# Nanobody mutants against thioredoxin domain-containing protein 17

The target is thioredoxin domain-containing protein 17 from Trichoplax.

Target sequence: MARLAVVGLKELLQVIAENKSRYTTIFVKYYGDYDDHGLSWCPDCVKAEPIIDKIFSELKDNVLLVSCAVGDRPKWKDQENEFRKHEIIQLKSIPTLIEWGTVRYFT

Starting nanobody, numbered sequentially along the chain: QVQLVESGGGLVQAGGSLRLSCAASGFTIGLYPVAWYRQAPGKEREWVAAITISGEVTRYADSVKGRFTISRDNAKNTVYLQMNSLKPEDTAVYYCNVRTYTPDGSLYDYWGQGTQVTVSA

A model of the two together, with the target as the first chain:
Amino acid sequence: MARLAVVGLKELLQVIAENKSRYTTIFVKYYGDYDDHGLSWCPDCVKAEPIIDKIFSELKDNVLLVSCAVGDRPKWKDQENEFRKHEIIQLKSIPTLIEWGTVRYFT
Amino acid sequence: QVQLVESGGGLVQAGGSLRLSCAASGFTIGLYPVAWYRQAPGKEREWVAAITISGEVTRYADSVKGRFTISRDNAKNTVYLQMNSLKPEDTAVYYCNVRTYTPDGSLYDYWGQGTQVTVSA
């Protein structure tokens, strides 16, 4: 499987658009920004990271995981955060792992 | 017993290369983000580079970008710092650090002993 890391909504949408035809499946992992030590300010995101990594290490090359930073703690706690306000994403919590584009068609 | 042990330091001429290792024993380094710091004589310890748990994000201080590369090999329970195009200003003791949350949510830093890097003109 392939992995990409992006920061913010603009980069996320660009990467998905550039890769949508190359991969059968795109997953997005939303998480709180890393500090200079590479540690997310979000403890639940830290706990989830090795679990998500193990699951995705077993997937085929036609899968893309996009890791998307949604902001530092003040930015995430702001209800005007771009991921919370986005009409389709409407992110409620982090960490969140989703398959991009699967809403309503398969659930 | 939990240990972080840095190695690979030494004396090298300007323009040379060294690879530092940070080997963990008694715990799984792959569960934690890792950073390298350095401390030159008479100066405060400064951040150099970091790698996330997954290894998908790396970060570098401006003074080392393009010359240093951090990487991890979780199968060997080890993190590396490849240092190329070394300058006398890179002379320092280099430390690796693991940072994590304790169960009560507070931050915990664990440091290695350090390895000396000396870059001669």

All structures and outcomes here are model predictions, untested by experiment.

## 1. p.Asp109His

The p.Asp109His mutant is predicted to be a large regression from the incumbent, the starting nanobody. Asp109, in CDR3, only grazes target His37, yet with histidine there the complex cannot be placed reliably. So faint a contact does not explain the loss.

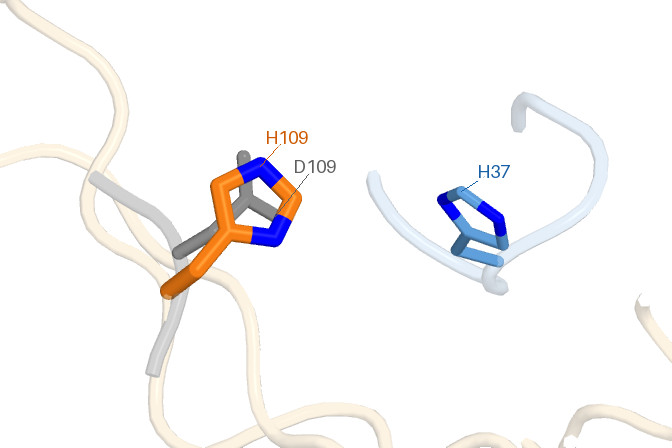
The p.Asp109His mutation beside target His37, with the old side chain gray, the new one orange and target residues blue. Only one of the repeated predictions is pictured each time, with dashes for its possible hydrogen bonds; some don't hold up in repeat predictions, and the text doesn't count them.

## 2. p.Pro33Ala, p.Thr52Ser, p.Glu56Asp

With p.Pro33Ala, p.Thr52Ser and p.Glu56Asp, modelled binding is about as strong as in the incumbent, which stays. In CDR1, Ala33 covers target Gly38 and Leu39 as proline does. In CDR2, Ser52 keeps target Tyr34 but loses Gly38. The shorter Asp56 retains the salt bridge to target Arg3, gives up bonds to Lys29 and Ser67, and escapes the like charge of Glu49. Gains and losses may cancel.

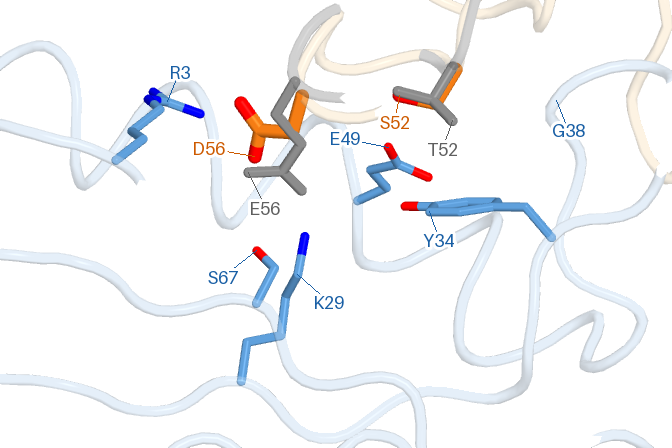
The p.Glu56Asp and p.Thr52Ser mutations with target Arg3, Lys29, Tyr34, Gly38, Glu49 and Ser67.

## 3. p.Asn97His

The binder with p.Asn97His is a weaker predicted hit than the incumbent. Asn97, in CDR3, hydrogen-bonds to and rests against target His37, which His97 hardly reaches. Binder Ala35 and Arg99 also lose interactions with that histidine, suggesting that a ring fits this site less well than a small amide.

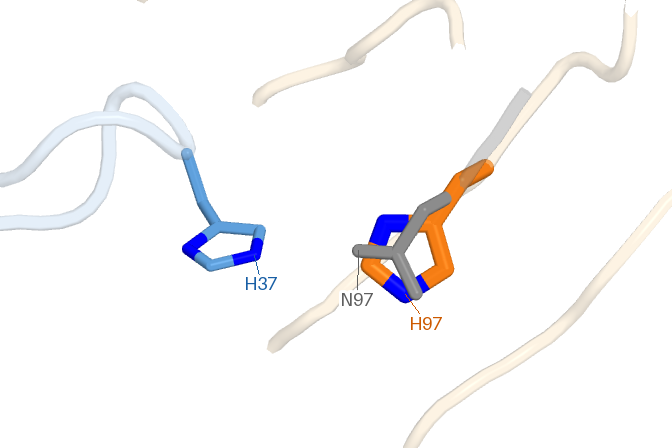
The p.Asn97His mutation beside target His37.

## 4. p.Glu56Tyr, p.Val57Gly, p.Arg99Lys

As a result of p.Glu56Tyr, p.Val57Gly and p.Arg99Lys, predicted affinity falls sharply. No dependable binding mode emerges. In the incumbent, Glu56 pairs with target Arg3 and Lys29, Val57 lies against Tyr34, and Arg99 bonds to His37. The mutations remove a negative charge, a hydrophobic side chain and a guanidinium group together, so blame cannot be assigned.

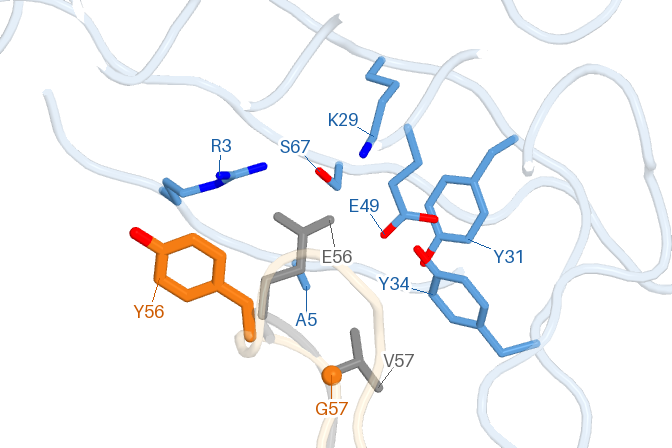
The p.Glu56Tyr and p.Val57Gly mutations laid onto the earlier design's pose, near target Arg3, Lys29, Tyr34 and Ser67.

## 5. p.Tyr101Pro

Swap in p.Tyr101Pro and the nanobody is expected to bind far more weakly. Tyr101, in CDR3, lies across target Leu39, Pro43 and Val46 and hydrogen-bonds to the backbone of Ser40 and Trp41. The mutant's position on the target is uncertain. Proline cannot donate hydrogen bonds and may also distort the loop.

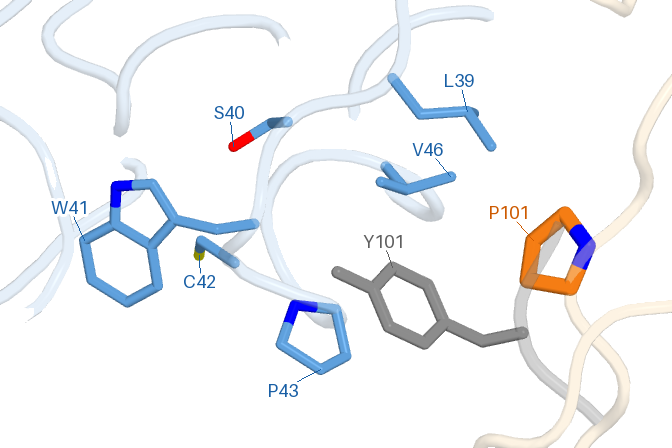
The p.Tyr101Pro mutation with target Leu39, Ser40, Trp41, Pro43 and Val46.

## 6. p.Ala50Gly

The p.Ala50Gly mutant is a predicted improvement and becomes the incumbent. Ala50, in CDR2, presses on target His37, whereas glycine only brushes His37 and Asp36. Binder Asn97 gains a backbone hydrogen bond with His37, while Arg99 loses its hydrogen bond to that residue. Removing the methyl group may let the target loop settle more comfortably.

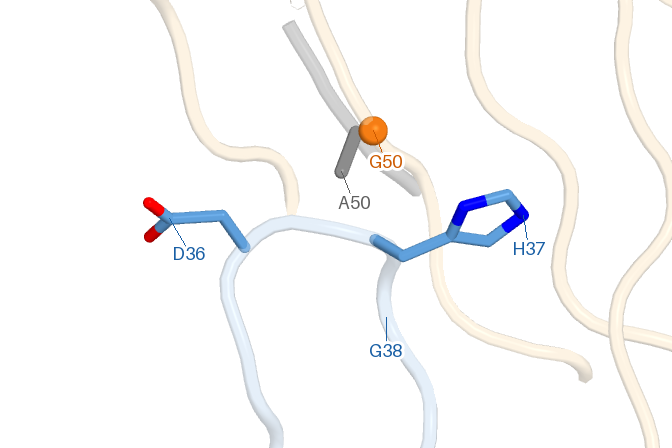
The p.Ala50Gly mutation with target Asp36, His37 and Gly38.

## 7. p.Ala35Leu, p.Ile53Asn, p.Glu56Arg

With p.Ala35Leu, p.Ile53Asn and p.Glu56Arg, modelled binding is much weaker than in the incumbent. There is no trustworthy pose, but each mutation is a plausible cause. Leucine may crowd target His37 where CDR1's Ala35 fits, asparagine replaces Ile53's hydrophobic cover over target Glu49 and Pro50, and arginine brings positive charge toward target Arg3 and Lys29.

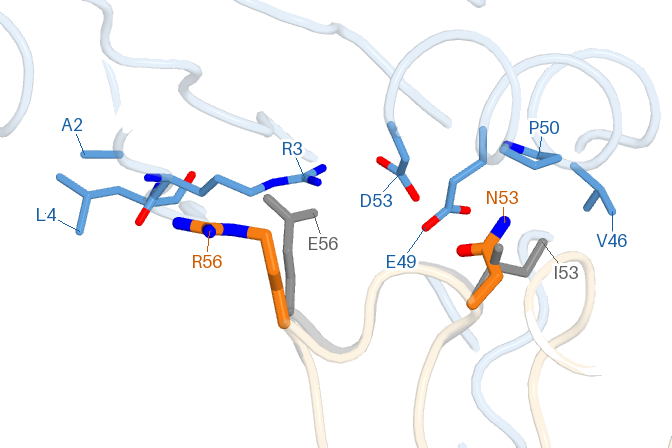
The p.Glu56Arg and p.Ile53Asn mutations laid onto the earlier design's pose, near target Arg3, Glu49 and Pro50.

## 8. p.Glu56Gln, p.Val57Ile, p.Tyr101Ile

The binder with p.Glu56Gln, p.Val57Ile and p.Tyr101Ile is a far weaker predicted hit than the incumbent. Neutral Gln56 bonds to the backbone of target Leu4 but forfeits the salt bridges. Ile57 adds contact with target Ala5. Ile101 still packs, but lacks tyrosine's bonds to the target backbone, and binder Ser54 loses its bonds to target Glu49. Added packing apparently cannot replace these polar links.

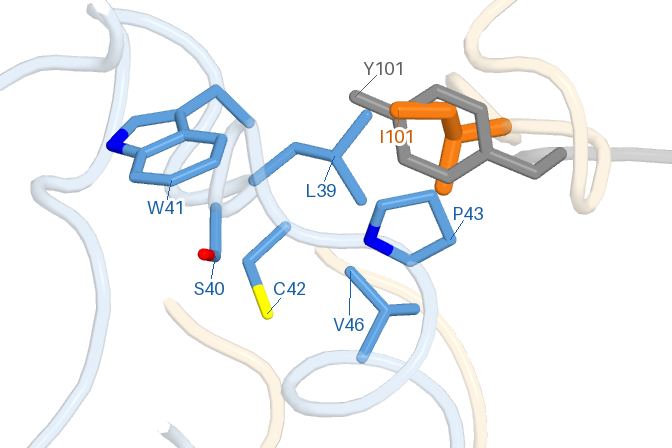
The p.Tyr101Ile mutation with target Leu39, Ser40, Trp41, Pro43 and Val46.

## 9. p.Ser54Arg

As a result of p.Ser54Arg, computed affinity drops steeply. Ser54, in CDR2, holds target Glu49 through both backbone and side-chain hydrogen bonds. Arginine trades these for a salt bridge with target Asp53, but sits close to the like-charged Arg3. Binder Glu56 loses its bonds to target Arg3 and Ser67, so the long cation probably disrupts the surrounding network.

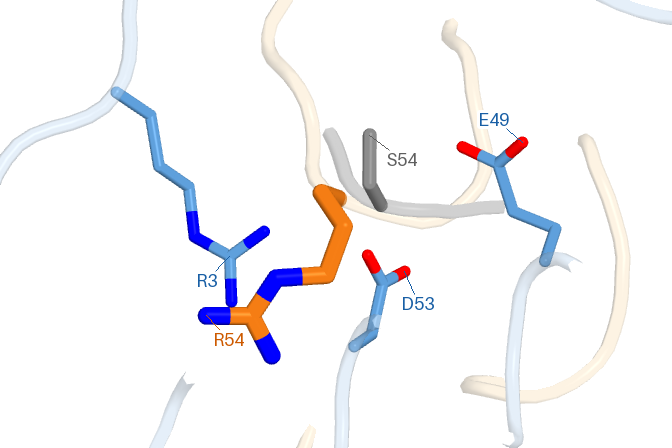
The p.Ser54Arg mutation with target Arg3, Glu49 and Asp53.

## 10. p.Pro33Ala

Swap in p.Pro33Ala alone and the nanobody is predicted to bind more strongly, making it the incumbent. Both residues contact target His37, Gly38 and Leu39, and binder Glu56 gains a hydrogen bond to target Tyr34. The local contacts do not explain the benefit. Mutant 2 carries this mutation without a gain, but alongside others and without Gly50.

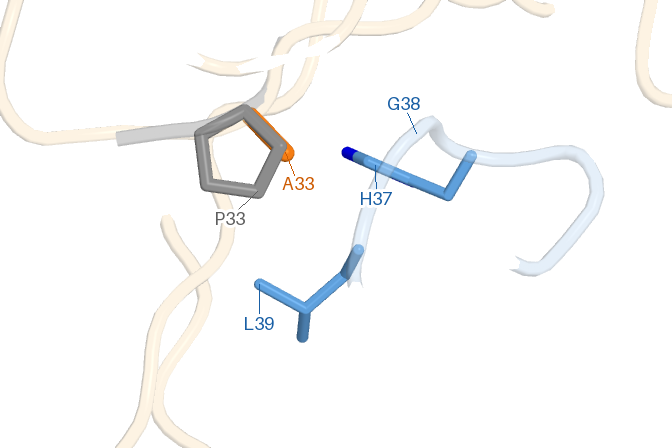
The p.Pro33Ala mutation with target His37, Gly38 and Leu39.

## 11. p.Leu31Phe, p.Tyr101Arg, p.Pro103Gln

The mutant combining p.Leu31Phe, p.Tyr101Arg and p.Pro103Gln is a predicted improvement, and all three carry forward. Phe31, in CDR1, rests on target Pro50 as leucine does. Arg101 gives up target Leu39 and Val46, but lies against Trp41 and Pro43 and keeps a bond to the Ser40 backbone. In CDR3, Gln103 hydrogen-bonds to target Asp44, where proline makes no lasting contact. Binder Ile53 and Ser54 also engage target Glu49 more, though Glu56 loses its bridge to target Arg3. No single mutation can be credited.

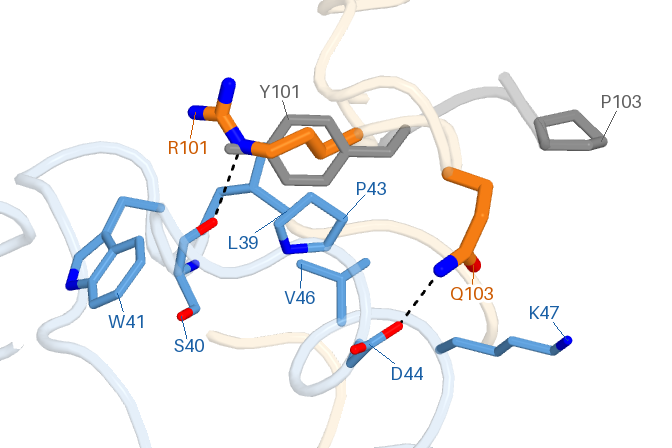
The p.Tyr101Arg and p.Pro103Gln mutations with target Leu39, Ser40, Trp41, Pro43, Asp44 and Val46.

## 12. p.Glu56Asp, p.Val57Phe, p.Gln103Pro

With p.Glu56Asp, p.Val57Phe and p.Gln103Pro, modelled binding is much weaker than in the incumbent. Asp56 bridges target Arg3 and Lys29 but loses the bond to Tyr34. Phe57 adds contact with target Ala5, while binder Arg59 loses its bond to the target's Tyr34 backbone. Pro103 cannot bond to target Asp44. Since mutant 2 tolerates Asp56, the bulky ring or the missing glutamine may matter more, though neither is isolated.

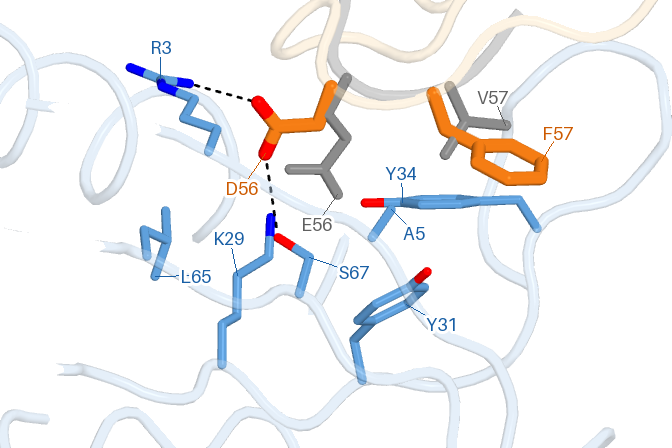
The p.Glu56Asp and p.Val57Phe mutations with target Arg3, Ala5, Lys29, Tyr34 and Ser67.

## 13. p.Glu56Lys

The binder with p.Glu56Lys is a far weaker predicted hit than the incumbent. The salt bridge to target Lys29 and the hydrogen bonds to Tyr34 and Ser67 vanish, and lysine lies against the positive Arg3. This lone charge reversal suggests that the site prefers an acid, despite target Glu49 nearby.

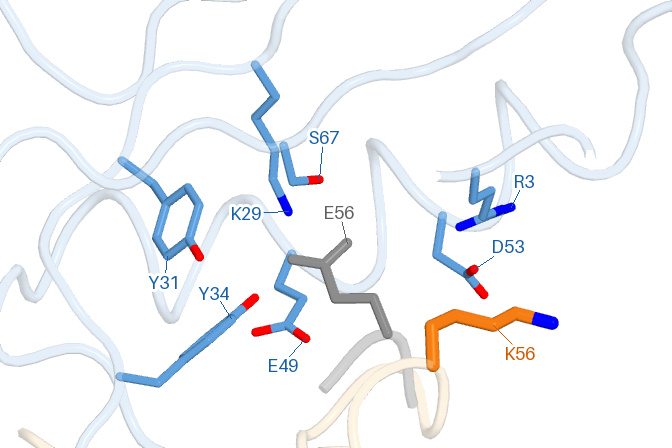
The p.Glu56Lys mutation with target Arg3, Lys29, Tyr34, Glu49 and Ser67.

## 14. p.Gly50Tyr, p.Arg59Ala, p.Asn97Lys

As a result of p.Gly50Tyr, p.Arg59Ala and p.Asn97Lys, predicted affinity decreases. Tyr50 meets target Asp36, His37 and Gly38, but binder framework residue Trp47 loses its hold on Asp36. In CDR2, Ala59 drops arginine's salt bridge to target Asp36 and its bond to the Tyr34 backbone. Lys97 still bonds to target His37, without asparagine's packing or backbone bond. Together they seem to loosen the grip on this loop.

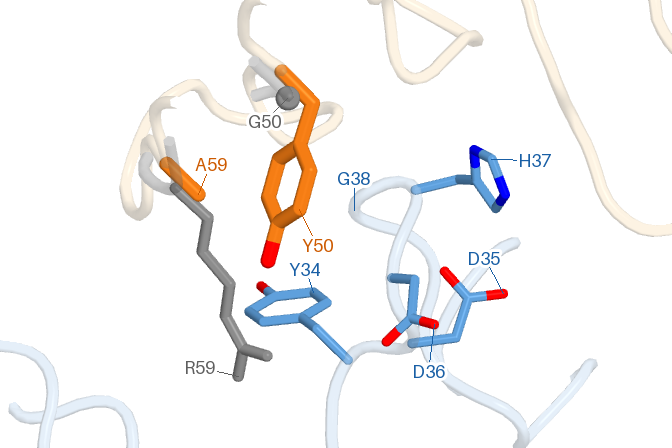
The p.Gly50Tyr and p.Arg59Ala mutations with target Tyr34, Asp36, His37 and Gly38.

## 15. p.Arg99Phe

Swap in p.Arg99Phe and the nanobody is expected to bind far more weakly. Arg99, in CDR3, lies along target His37 and Leu39, and the mutant has no convincing placement. A rigid, uncharged ring may be a poor substitute for a flexible cation beside this aspartate-rich target loop.

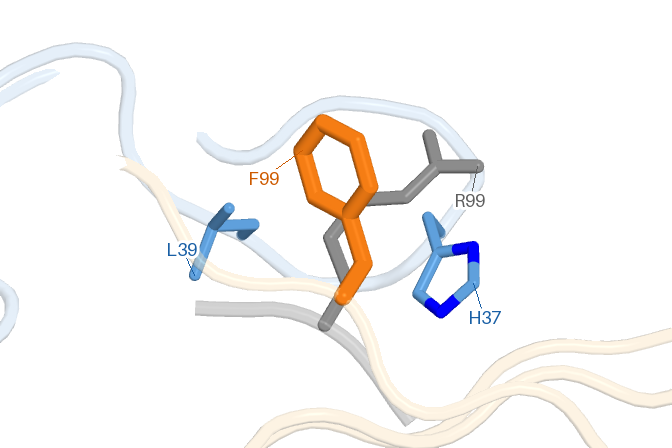
The p.Arg99Phe mutation laid onto the earlier design's pose, with target His37 and Leu39.

## 16. p.Gly105Val

The p.Gly105Val mutant is predicted to be a large regression from the incumbent. Gly105, in CDR3, skims target Pro43, and valine packs against it. That added contact does not explain the loss; the loop may need glycine's backbone freedom.

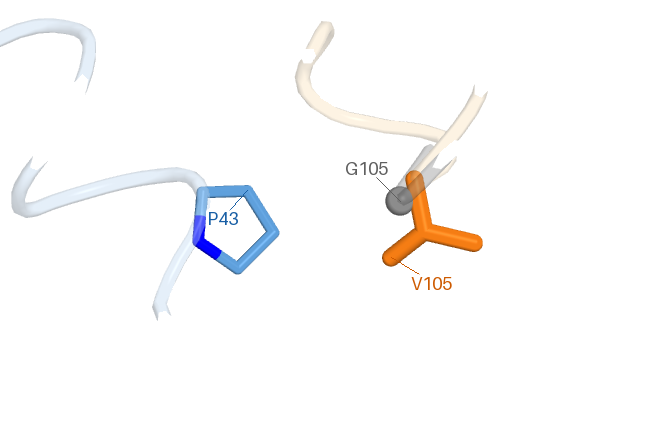
The p.Gly105Val mutation beside target Pro43.

## The final design

Mutant 11 is the best overall, carrying p.Leu31Phe, p.Pro33Ala, p.Ala50Gly, p.Tyr101Arg and p.Pro103Gln. It has a confidently modelled interface and is predicted to bind far better than the starting nanobody.

Final sequence: QVQLVESGGGLVQAGGSLRLSCAASGFTIGFYAVAWYRQAPGKEREWVAGITISGEVTRYADSVKGRFTISRDNAKNTVYLQMNSLKPEDTAVYYCNVRTRTQDGSLYDYWGQGTQVTVSA

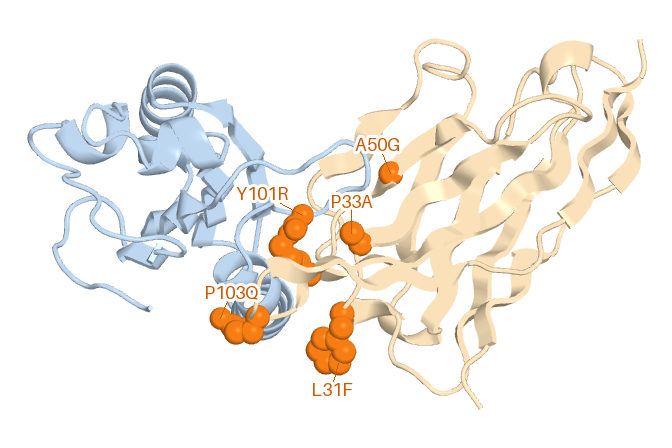
The final complex, with the target pale blue, the binder pale orange and side chains that differ from the start as orange spheres.

## What the predictions favor

Around the target's His37 loop, the predictions favor small binder residues, Ala33 and Gly50, with Asn97 as a compact hydrogen-bond partner and Arg99 alongside. Binder Ala35, Tyr37, Trp47 and Arg59 complete this site, although none is varied alone.

In CDR2, they favor an acid at position 56, facing target Lys29 and Arg3, and a small polar serine at 54 for target Glu49. Binder Phe31 and Ile53 supply hydrophobic cover for target Pro50. In CDR3, they favor a long hydrogen-bond donor at 101 for the target's Ser40 backbone, and the best combination includes Gln103 for target Asp44.

They argue against positive charge at binder positions 54 and 56, rings at 97 and 99, proline at 101, valine at 105 and histidine at 109. Extra packing is no guarantee of stronger predicted binding, particularly when polar contacts are lost with it.